Side-chain substitutions in a helical minibinder against a cyanobacterial protein

The site considered here asks a binder to reconcile oily groups with charged ones. It lies on a low-complexity protein from Cyanobacteriota, possibly a single domain of it, where strands and loops present arginines, acidic residues and backbone polar groups beside a few hydrophobic side chains. Covering any polar group costs it some of its water, for which the binder must compensate.

Target sequence: MNAQEFLRHYAAGERDFQSLILEYADLSGVELQFLNIRGAKFRYVNLSSINLRSCNLIGSEFCYCNLSNGNIESCNLECTRFFDCDLGGINTRICDMTSTRFIRVNLRDAKLSGSGEEPCEFWDVIRPDGEFIPGFTYVIYPAPSPDKVNGEDIPF

Starting design, a 63-residue minibinder: MENNKEIIEEIIDGIKYLIKMFKRLMKRIEESKSGITEEDKEYAEEIIDEIIKLLKELIEYAQ

This is the structural model for those sequences.
């Protein structure tokens, strides 16, 4: 299924797209809500300025995707993985970040928020402040605040 | 039509998801020694507002 077909099915009222595969597609600036894209795979997809609301992304994978300045609200990101993605300026709200992984991603100016029962993992990332951090680190969301304890101070 | 059926099912799942997020917040507040913060109240209100919005949207798609 290509992006044009996907958007046509979505406009027709379809919402169950489990294990969707999209490659080399442009979905920039699109508004999508109430999607089940559990186990979906996106490769070389432009998702810049995407607006996702109340979507199930459990176990989905994004490789070589642009999600810069995306708005992701009330989405389940449990076990979602991002590899080699641009997440600059991305904003998340009310998201389940349980076991979400970010590998070799740009998070400059990102606002990652939500909650999770297991750590969110980061490998070789550019932090929201623009500093590159080689290697592994993790955060249990919500991230540490002024009363934080026991964790590393991570500006996520 | 069957198109609305999928939308309704995903909205219901979204409401269940938001209830889970609300319970997770309440558990964290209960475990905190500082009690409920203004930040906690704002987050709780955001979750409640989204639940109410989804319930209203659910009614619109039901017919």
């Amino acid at each position: 299924m290509n992006a044009q077909e996907f958007l046509r099915h979505y406009a027709a009222g379809e919402r169950d797209f489990q294990s969707l595969i999209l490659e080399y597609a442009d979905l920039s600036g699109v508004e999508l809500q109430f999607l089940n894209i559990r186990g979906a795979k996106f490769r070389y997809v432009n998702l810049s300025s995407i607006n996702l609301r109340s979507c199930n992304l459990i176990g989905s994978e994004f490789c070589y995707c642009n999600l810069s300045n995306g708005n992701i609200e009330s989405c389940n990101l449990e076990c979602t993985r991002f590899f080699d993605c641009d997440l600059g300026g991305i904003n998340t709200r009310i998201c389940d970040m349980t076991s979400t992984r970010f590998i070799r991603v740009n998070l400059r100016d990102a606002k990652l928020s939500g909650s999770g029962e297991e750590p969110c993992e980061f490998w070789d990332v550019i932090r929201p402040d623009g500093e590159f951090i080689p290697g592994f680190t993790y955060v249990i969301y919500p991230a540490p605040s002024p009363d934080k304890v026991n964790g590393e101070d991570i500006p996520f | 039509m069957e198109n609305n059926k999928e939308i309704i099912e995903e909205i219901i799942d979204g409401i269940k998801y938001l209830i889970k997020m609300f319970k997770r917040l309440m558990k964290r507040i209960e475990e905190s020694k500082s009690g409920i913060t203004e930040e906690d109240k704002e987050y709780a209100e955001e979750i409640i507002d989204e639940i109410i919005k989804l319930l209203k949207e659910l009614i619109e798609y039901a017919q």

The binder meets the site with two helices. At each step a script makes substitutions in the working design, meaning the best binder so far. All structures and outcomes come from prediction, and none from experiment.

The first step combines Glu46Val and Glu57Leu in the second helix, where the glutamates form salt bridges with the target's Arg93 and Arg53, respectively. This form is predicted to perform far worse than the working design. The model cannot place it reliably. Neither new side chain can pair with arginine, a likely cause, although their effects cannot be separated.

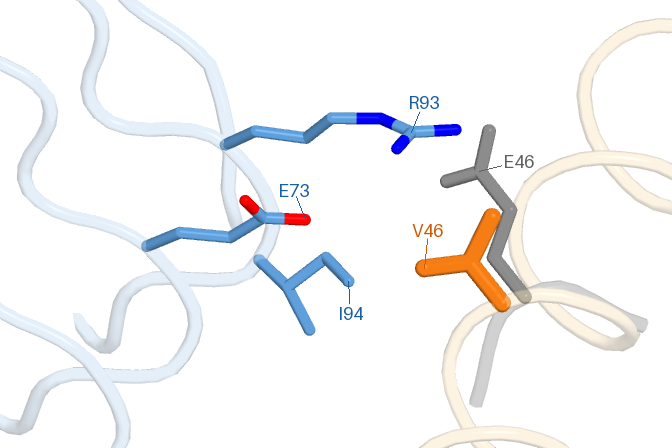
Glu46Val near the target's Glu73, Arg93 and Ile94, with the old side chain gray, the new one orange and target residues blue. Here and below, any dashes link polar atoms that lie close in one sampled model; the discussion ignores those that don't recur across predictions.

Glu50Met replaces a second-helix residue that pairs with the target's Arg53 but also lies near the like charge of its Glu73. The variant's predicted affinity comes out behind, and its position on the target is uncertain. The salt bridge appears to be worth more than relief from the repulsion.

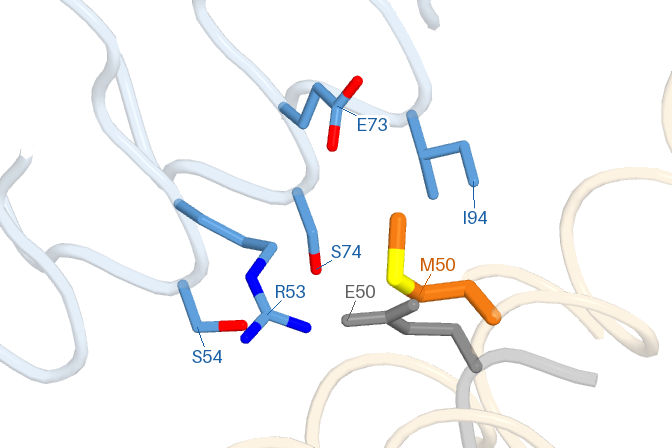
Glu50Met with the target's Arg53, Ser54, Glu73, Ser74 and Ile94.

Arg28Tyr alters a first-helix residue that rests against the target's Pro142. If it goes ahead, the working design is expected to remain much the better binder. No dependable complex emerges. Aromatic rings often stack well on proline, so the known contact does not explain the loss.

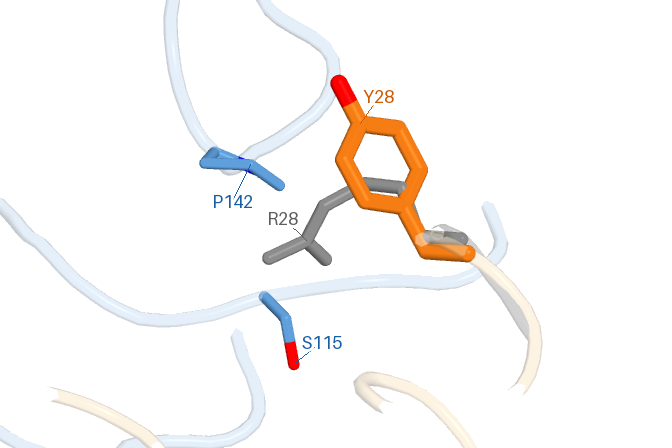
Arg28Tyr, overlaid on the earlier design's pose, with the target's Ser115 and Pro142.

The next step pairs Glu6Ile with Tyr43Ala. In the first helix, Glu6 hydrogen-bonds to the target's backbone at Arg15 and Asp16, while in the second, Tyr43 lies against the target's Ile94. Following these substitutions, predicted binding is reduced, and the binding mode is unresolved. Isoleucine's side chain cannot hydrogen-bond and alanine covers little surface, so either could contribute.

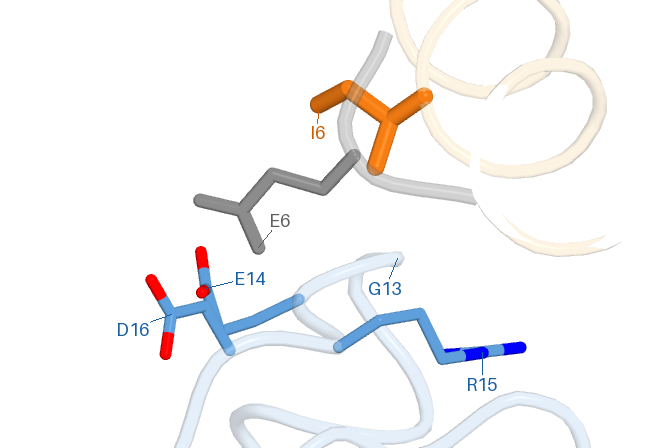
Glu6Ile beside target residues Gly13 to Asp16.

Glu10Tyr changes a first-helix residue that packs against the target's Phe34 and Asn36. Under this substitution, modelled binding is worse. Tyrosine touches the target's Arg15 and Phe34, and the binder's Met21 gains contact with the target's Ile94. However, the binder's Glu6 loses both backbone hydrogen bonds, and its Ile7 leaves the target's Gly13. The bulky ring probably disturbs the seating of this end of the helix.

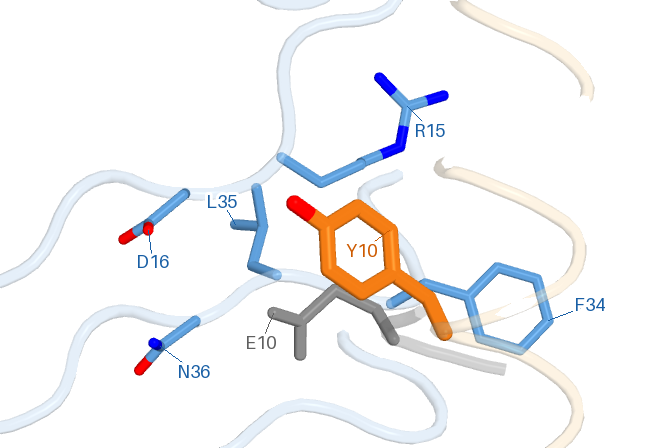
Glu10Tyr with the target's Arg15, Asp16, Phe34, Leu35 and Asn36.

Glu6Gln and Glu10Leu together alter the binder's contacts with the target's Arg15 and Asp16 backbone and with its Phe34 and Asn36. Against the target, this form is computed to perform far worse than the working design. It finds no convincing placement. Branched leucine may fit poorly, or losing two neighbouring charges may matter, but this step cannot distinguish the two.

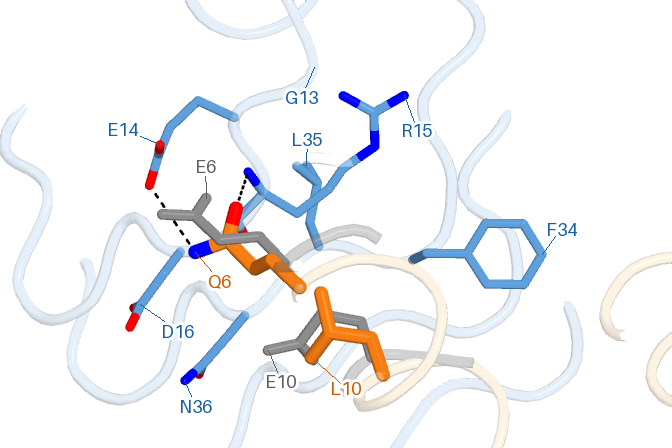
Glu6Gln and Glu10Leu with target residues Gly13 to Asp16 and Phe34 to Asn36.

Lys20Phe replaces a first-helix lysine that forms a salt bridge with the target's Asp96. Set against the working design, the variant comes out behind in predicted affinity. Its contacts cannot be assigned, but a ring is presumably a poor replacement for a positive charge beside this acidic loop.

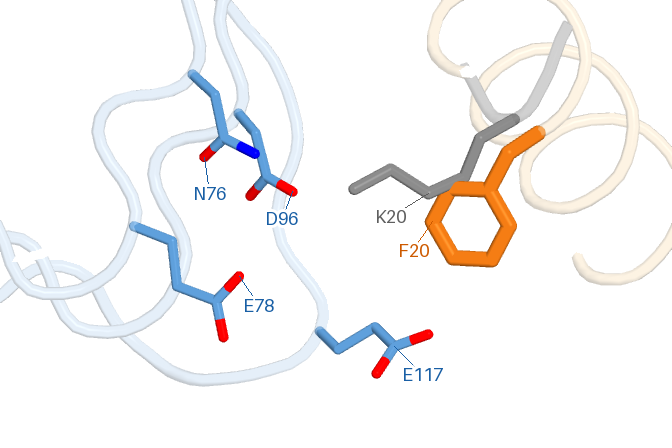
Lys20Phe with the target's Asn76, Glu78, Asp96 and Glu117.

Arg28Gln returns to the arginine lying on the target's Pro142. Were it adopted, the working design would be the better binder by a wide predicted margin. The complex is again poorly defined. Since both a ring and a neutral amide fall short, arginine's reach or charge may matter in a way its contact does not reveal.

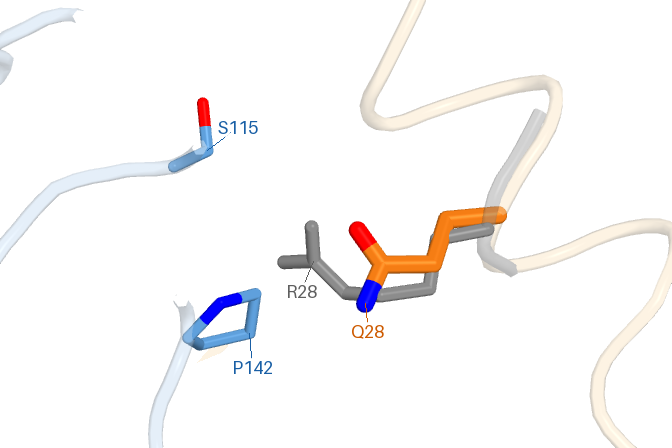
Arg28Gln, overlaid on the earlier design's pose, with the target's Ser115 and Pro142.

Glu57Ile acts on one of the binder's salt bridges to the target's Arg53. Following this substitution, computed binding is reduced, with no trustworthy arrangement of the two chains. Together with the earlier leucine variant, this suggests that the position needs a charged partner for the arginine.

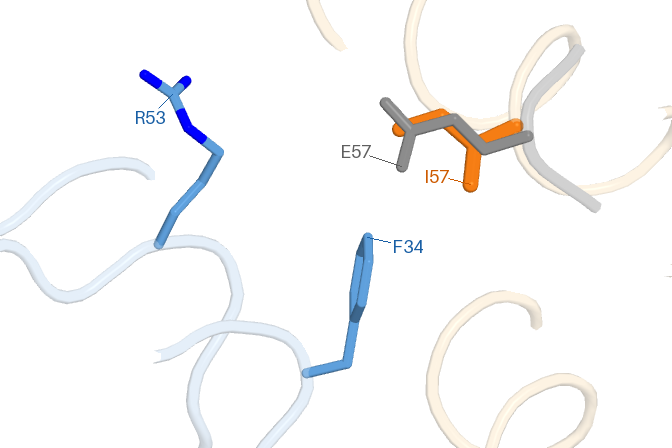
Glu57Ile with the target's Phe34 and Arg53.

Glu10Met is combined with Lys53Gln. The binder's Glu10 lies against the target's Phe34 and Asn36, while its Lys53, in the second helix, only grazes the target's Arg53. Under this pair, predicted binding is better, and both enter the working design. Methionine keeps the old contacts and adds the target's Leu35, whereas glutamine remains peripheral. A flexible, unbranched hydrophobic chain may fit where tyrosine and leucine did not, and removing a positive charge near arginine may also help. Neither substitution is tested alone.

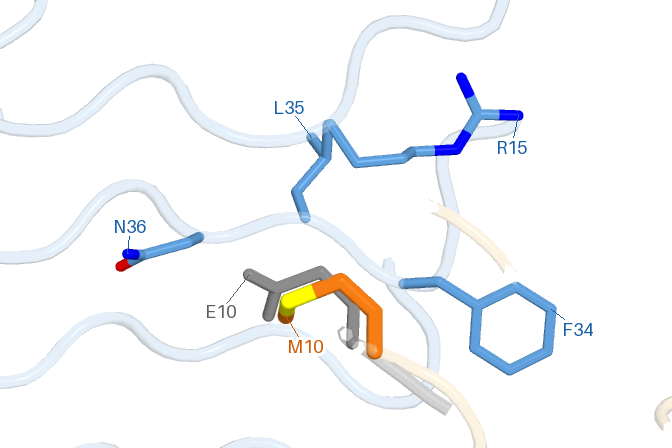
Glu10Met with the target's Arg15, Phe34, Leu35 and Asn36.

Met21His and Arg28Phe both lie in the first helix, where Met21 now touches the target's Asp96 and Ser115, and Arg28 its Pro142. This form is predicted to perform far worse than the working design, and cannot be docked with confidence. The result agrees with the other replacements of Arg28, leaving histidine's own effect unknown.

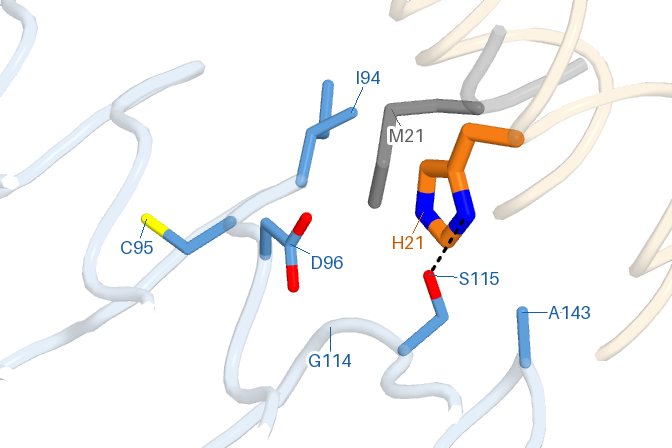
Met21His with target residues Ile94 to Asp96, Gly114, Ser115 and Ala143.

Glu6Asp is paired with Leu18Ser. The glutamate bonds to the target's backbone at Arg15 and Asp16 and packs against Arg15, while the first-helix leucine just brushes the target's Ser74 and Ile94. The variant's expected affinity comes out far behind, and its orientation is undetermined. Aspartate may be too short to reach the backbone, or serine may weaken the binder's own helical packing.

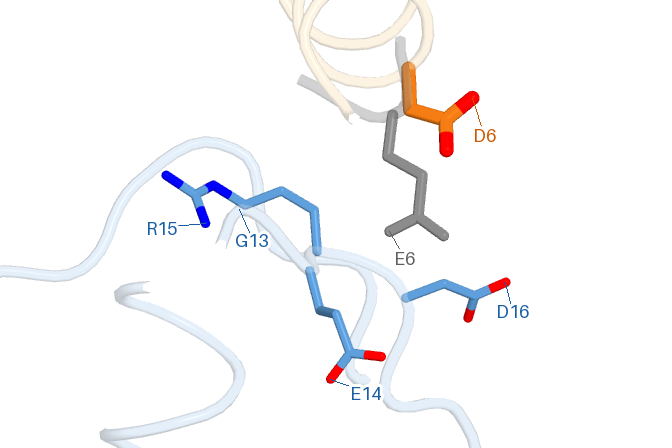
Glu6Asp beside target residues Gly13 to Asp16.

Tyr17Phe removes a hydroxyl group from the first helix. The tyrosine packs against the target's Ser74, Asn76 and Asp96, and hydrogen-bonds to its backbone at Cys75, Ile94 and Asp96. With this substitution, the working design is predicted to be far outperformed, so phenylalanine is carried forward. The hydrogen bonds disappear, but the ring keeps its packing and adds the target's Cys75 and Cys95. The hydroxyl's bonds probably did not repay the cost of burying it, and the plain ring may sit more snugly.

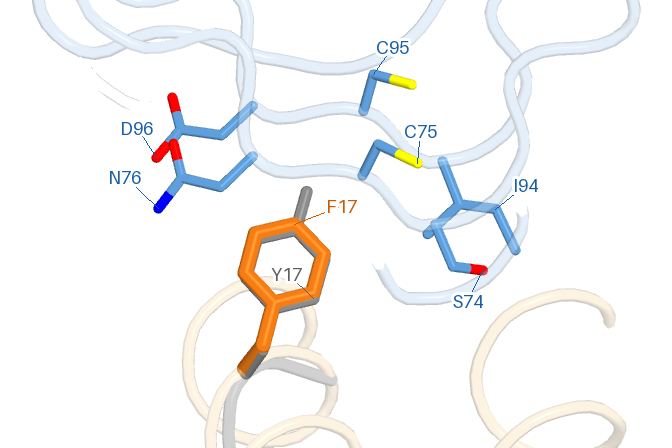
Tyr17Phe with target residues Ser74 to Asn76 and Ile94 to Asp96.

Tyr43Glu and Glu57Asp alter the second helix, where the tyrosine now touches the target's Ile94 and Gly114 and the glutamate pairs with its Arg53. Following these substitutions, modelled binding is enhanced, and both are kept. Aspartate preserves the salt bridge and adds contact with the target's Phe34. The binder's Glu43 makes no persistent contact, and its Met21 leaves the target's Ser115. The shorter acid may fit better, though the gain belongs to the pair. Tyrosine at position 43 is evidently dispensable in this setting.

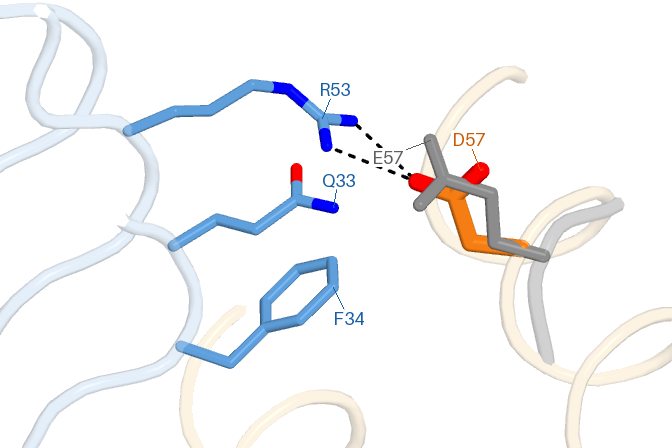
Glu57Asp with the target's Gln33, Phe34 and Arg53.

Glu6Gln, now alone, revisits the hydrogen bonds to the target's backbone at Arg15 and Asp16. Under this substitution, predicted binding is essentially unaffected, and the working design retains glutamate. Glutamine keeps both bonds and touches the target's Glu14, while the binder's Asn3 gains contact with the target's Gly13. Length and hydrogen bonding thus seem more important than charge. This also casts suspicion on leucine in the earlier Glu6Gln and Glu10Leu pair, although the background differs.

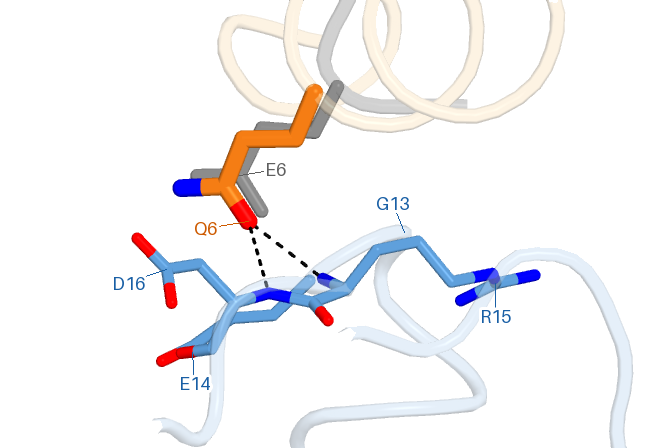
Glu6Gln beside target residues Gly13 to Asp16.

Met21Val is combined with Arg24His in the first helix. The methionine lies on the target's Cys95 and Asp96. The arginine forms salt bridges with the target's Asp96 and Glu117, hydrogen-bonds to its Ser115 and packs along that loop. This form is computed to perform far worse than the working design, with no credible complex. Histidine, shorter and mostly neutral, is unlikely to sustain that network, but valine's shorter reach and poor helix propensity could also contribute.

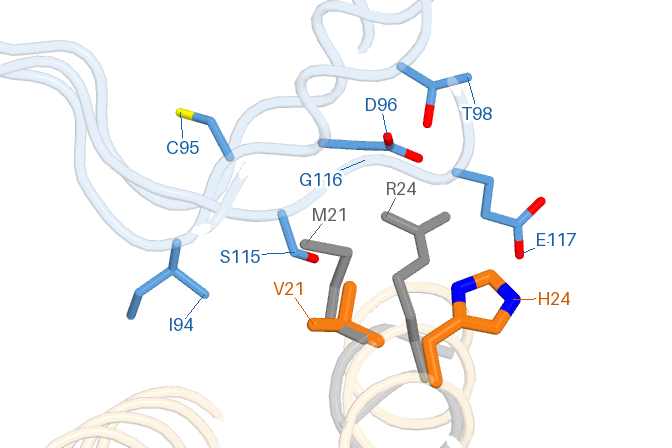
Met21Val and Arg24His, overlaid on the earlier design's pose, with target residues Ile94 to Asp96, Thr98 and Ser115 to Glu117.

Leu18Phe enlarges a side chain that only skims the target's Ser74 and Ile94. The variant's predicted affinity comes out far behind that of the working design. The ring contacts the target's Ser54 and Ser74, and the binder shifts. Its Glu43 and Ile47 reach the target's Ile94, but its Ile7 leaves the target's Arg15, and its Glu6 trades both backbone bonds for proximity to the like-charged Asp16 of the target. The ring seems to wedge the helix out of position.

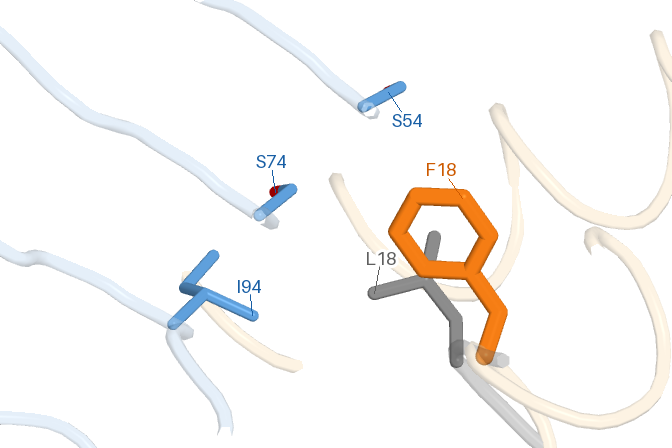
Leu18Phe with the target's Ser54, Ser74 and Ile94.

The best design overall therefore carries Glu10Met, Tyr17Phe, Tyr43Glu, Lys53Gln and Glu57Asp. Its interface is modelled with confidence, and it is predicted to bind far better than the starting design.

Final sequence: MENNKEIIEMIIDGIKFLIKMFKRLMKRIEESKSGITEEDKEEAEEIIDEIIQLLKDLIEYAQ

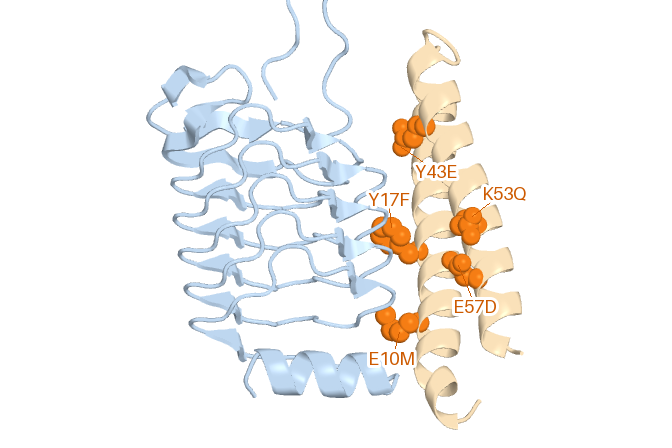
The final complex, with the target pale blue, the binder pale orange and side chains that differ from the start as orange spheres.

The predictions favor hydrophobic contacts framed by complementary charges. In the first helix, they prefer phenylalanine to tyrosine at position 17, against the target's Cys75 and Cys95, and support methionine at 10, on the evidence of a paired substitution. The binder's Met10, Ile11 and Leu54 gather around the target's Phe34, and its Met21 covers the target's Cys95. Position 6 suits glutamate or glutamine, which can reach the target's backbone. The binder's Lys20 and Arg24 supply positive charge to the acidic loops, and its Arg28 is best retained, for reasons that remain unclear. In the second helix, the predictions favor acids at 50 and 57 for the target's Arg53, and probably at 46 for its Arg93. They disfavor exchanging these salt bridges for hydrophobic side chains, and placing aromatic rings at positions 10, 18 or 28.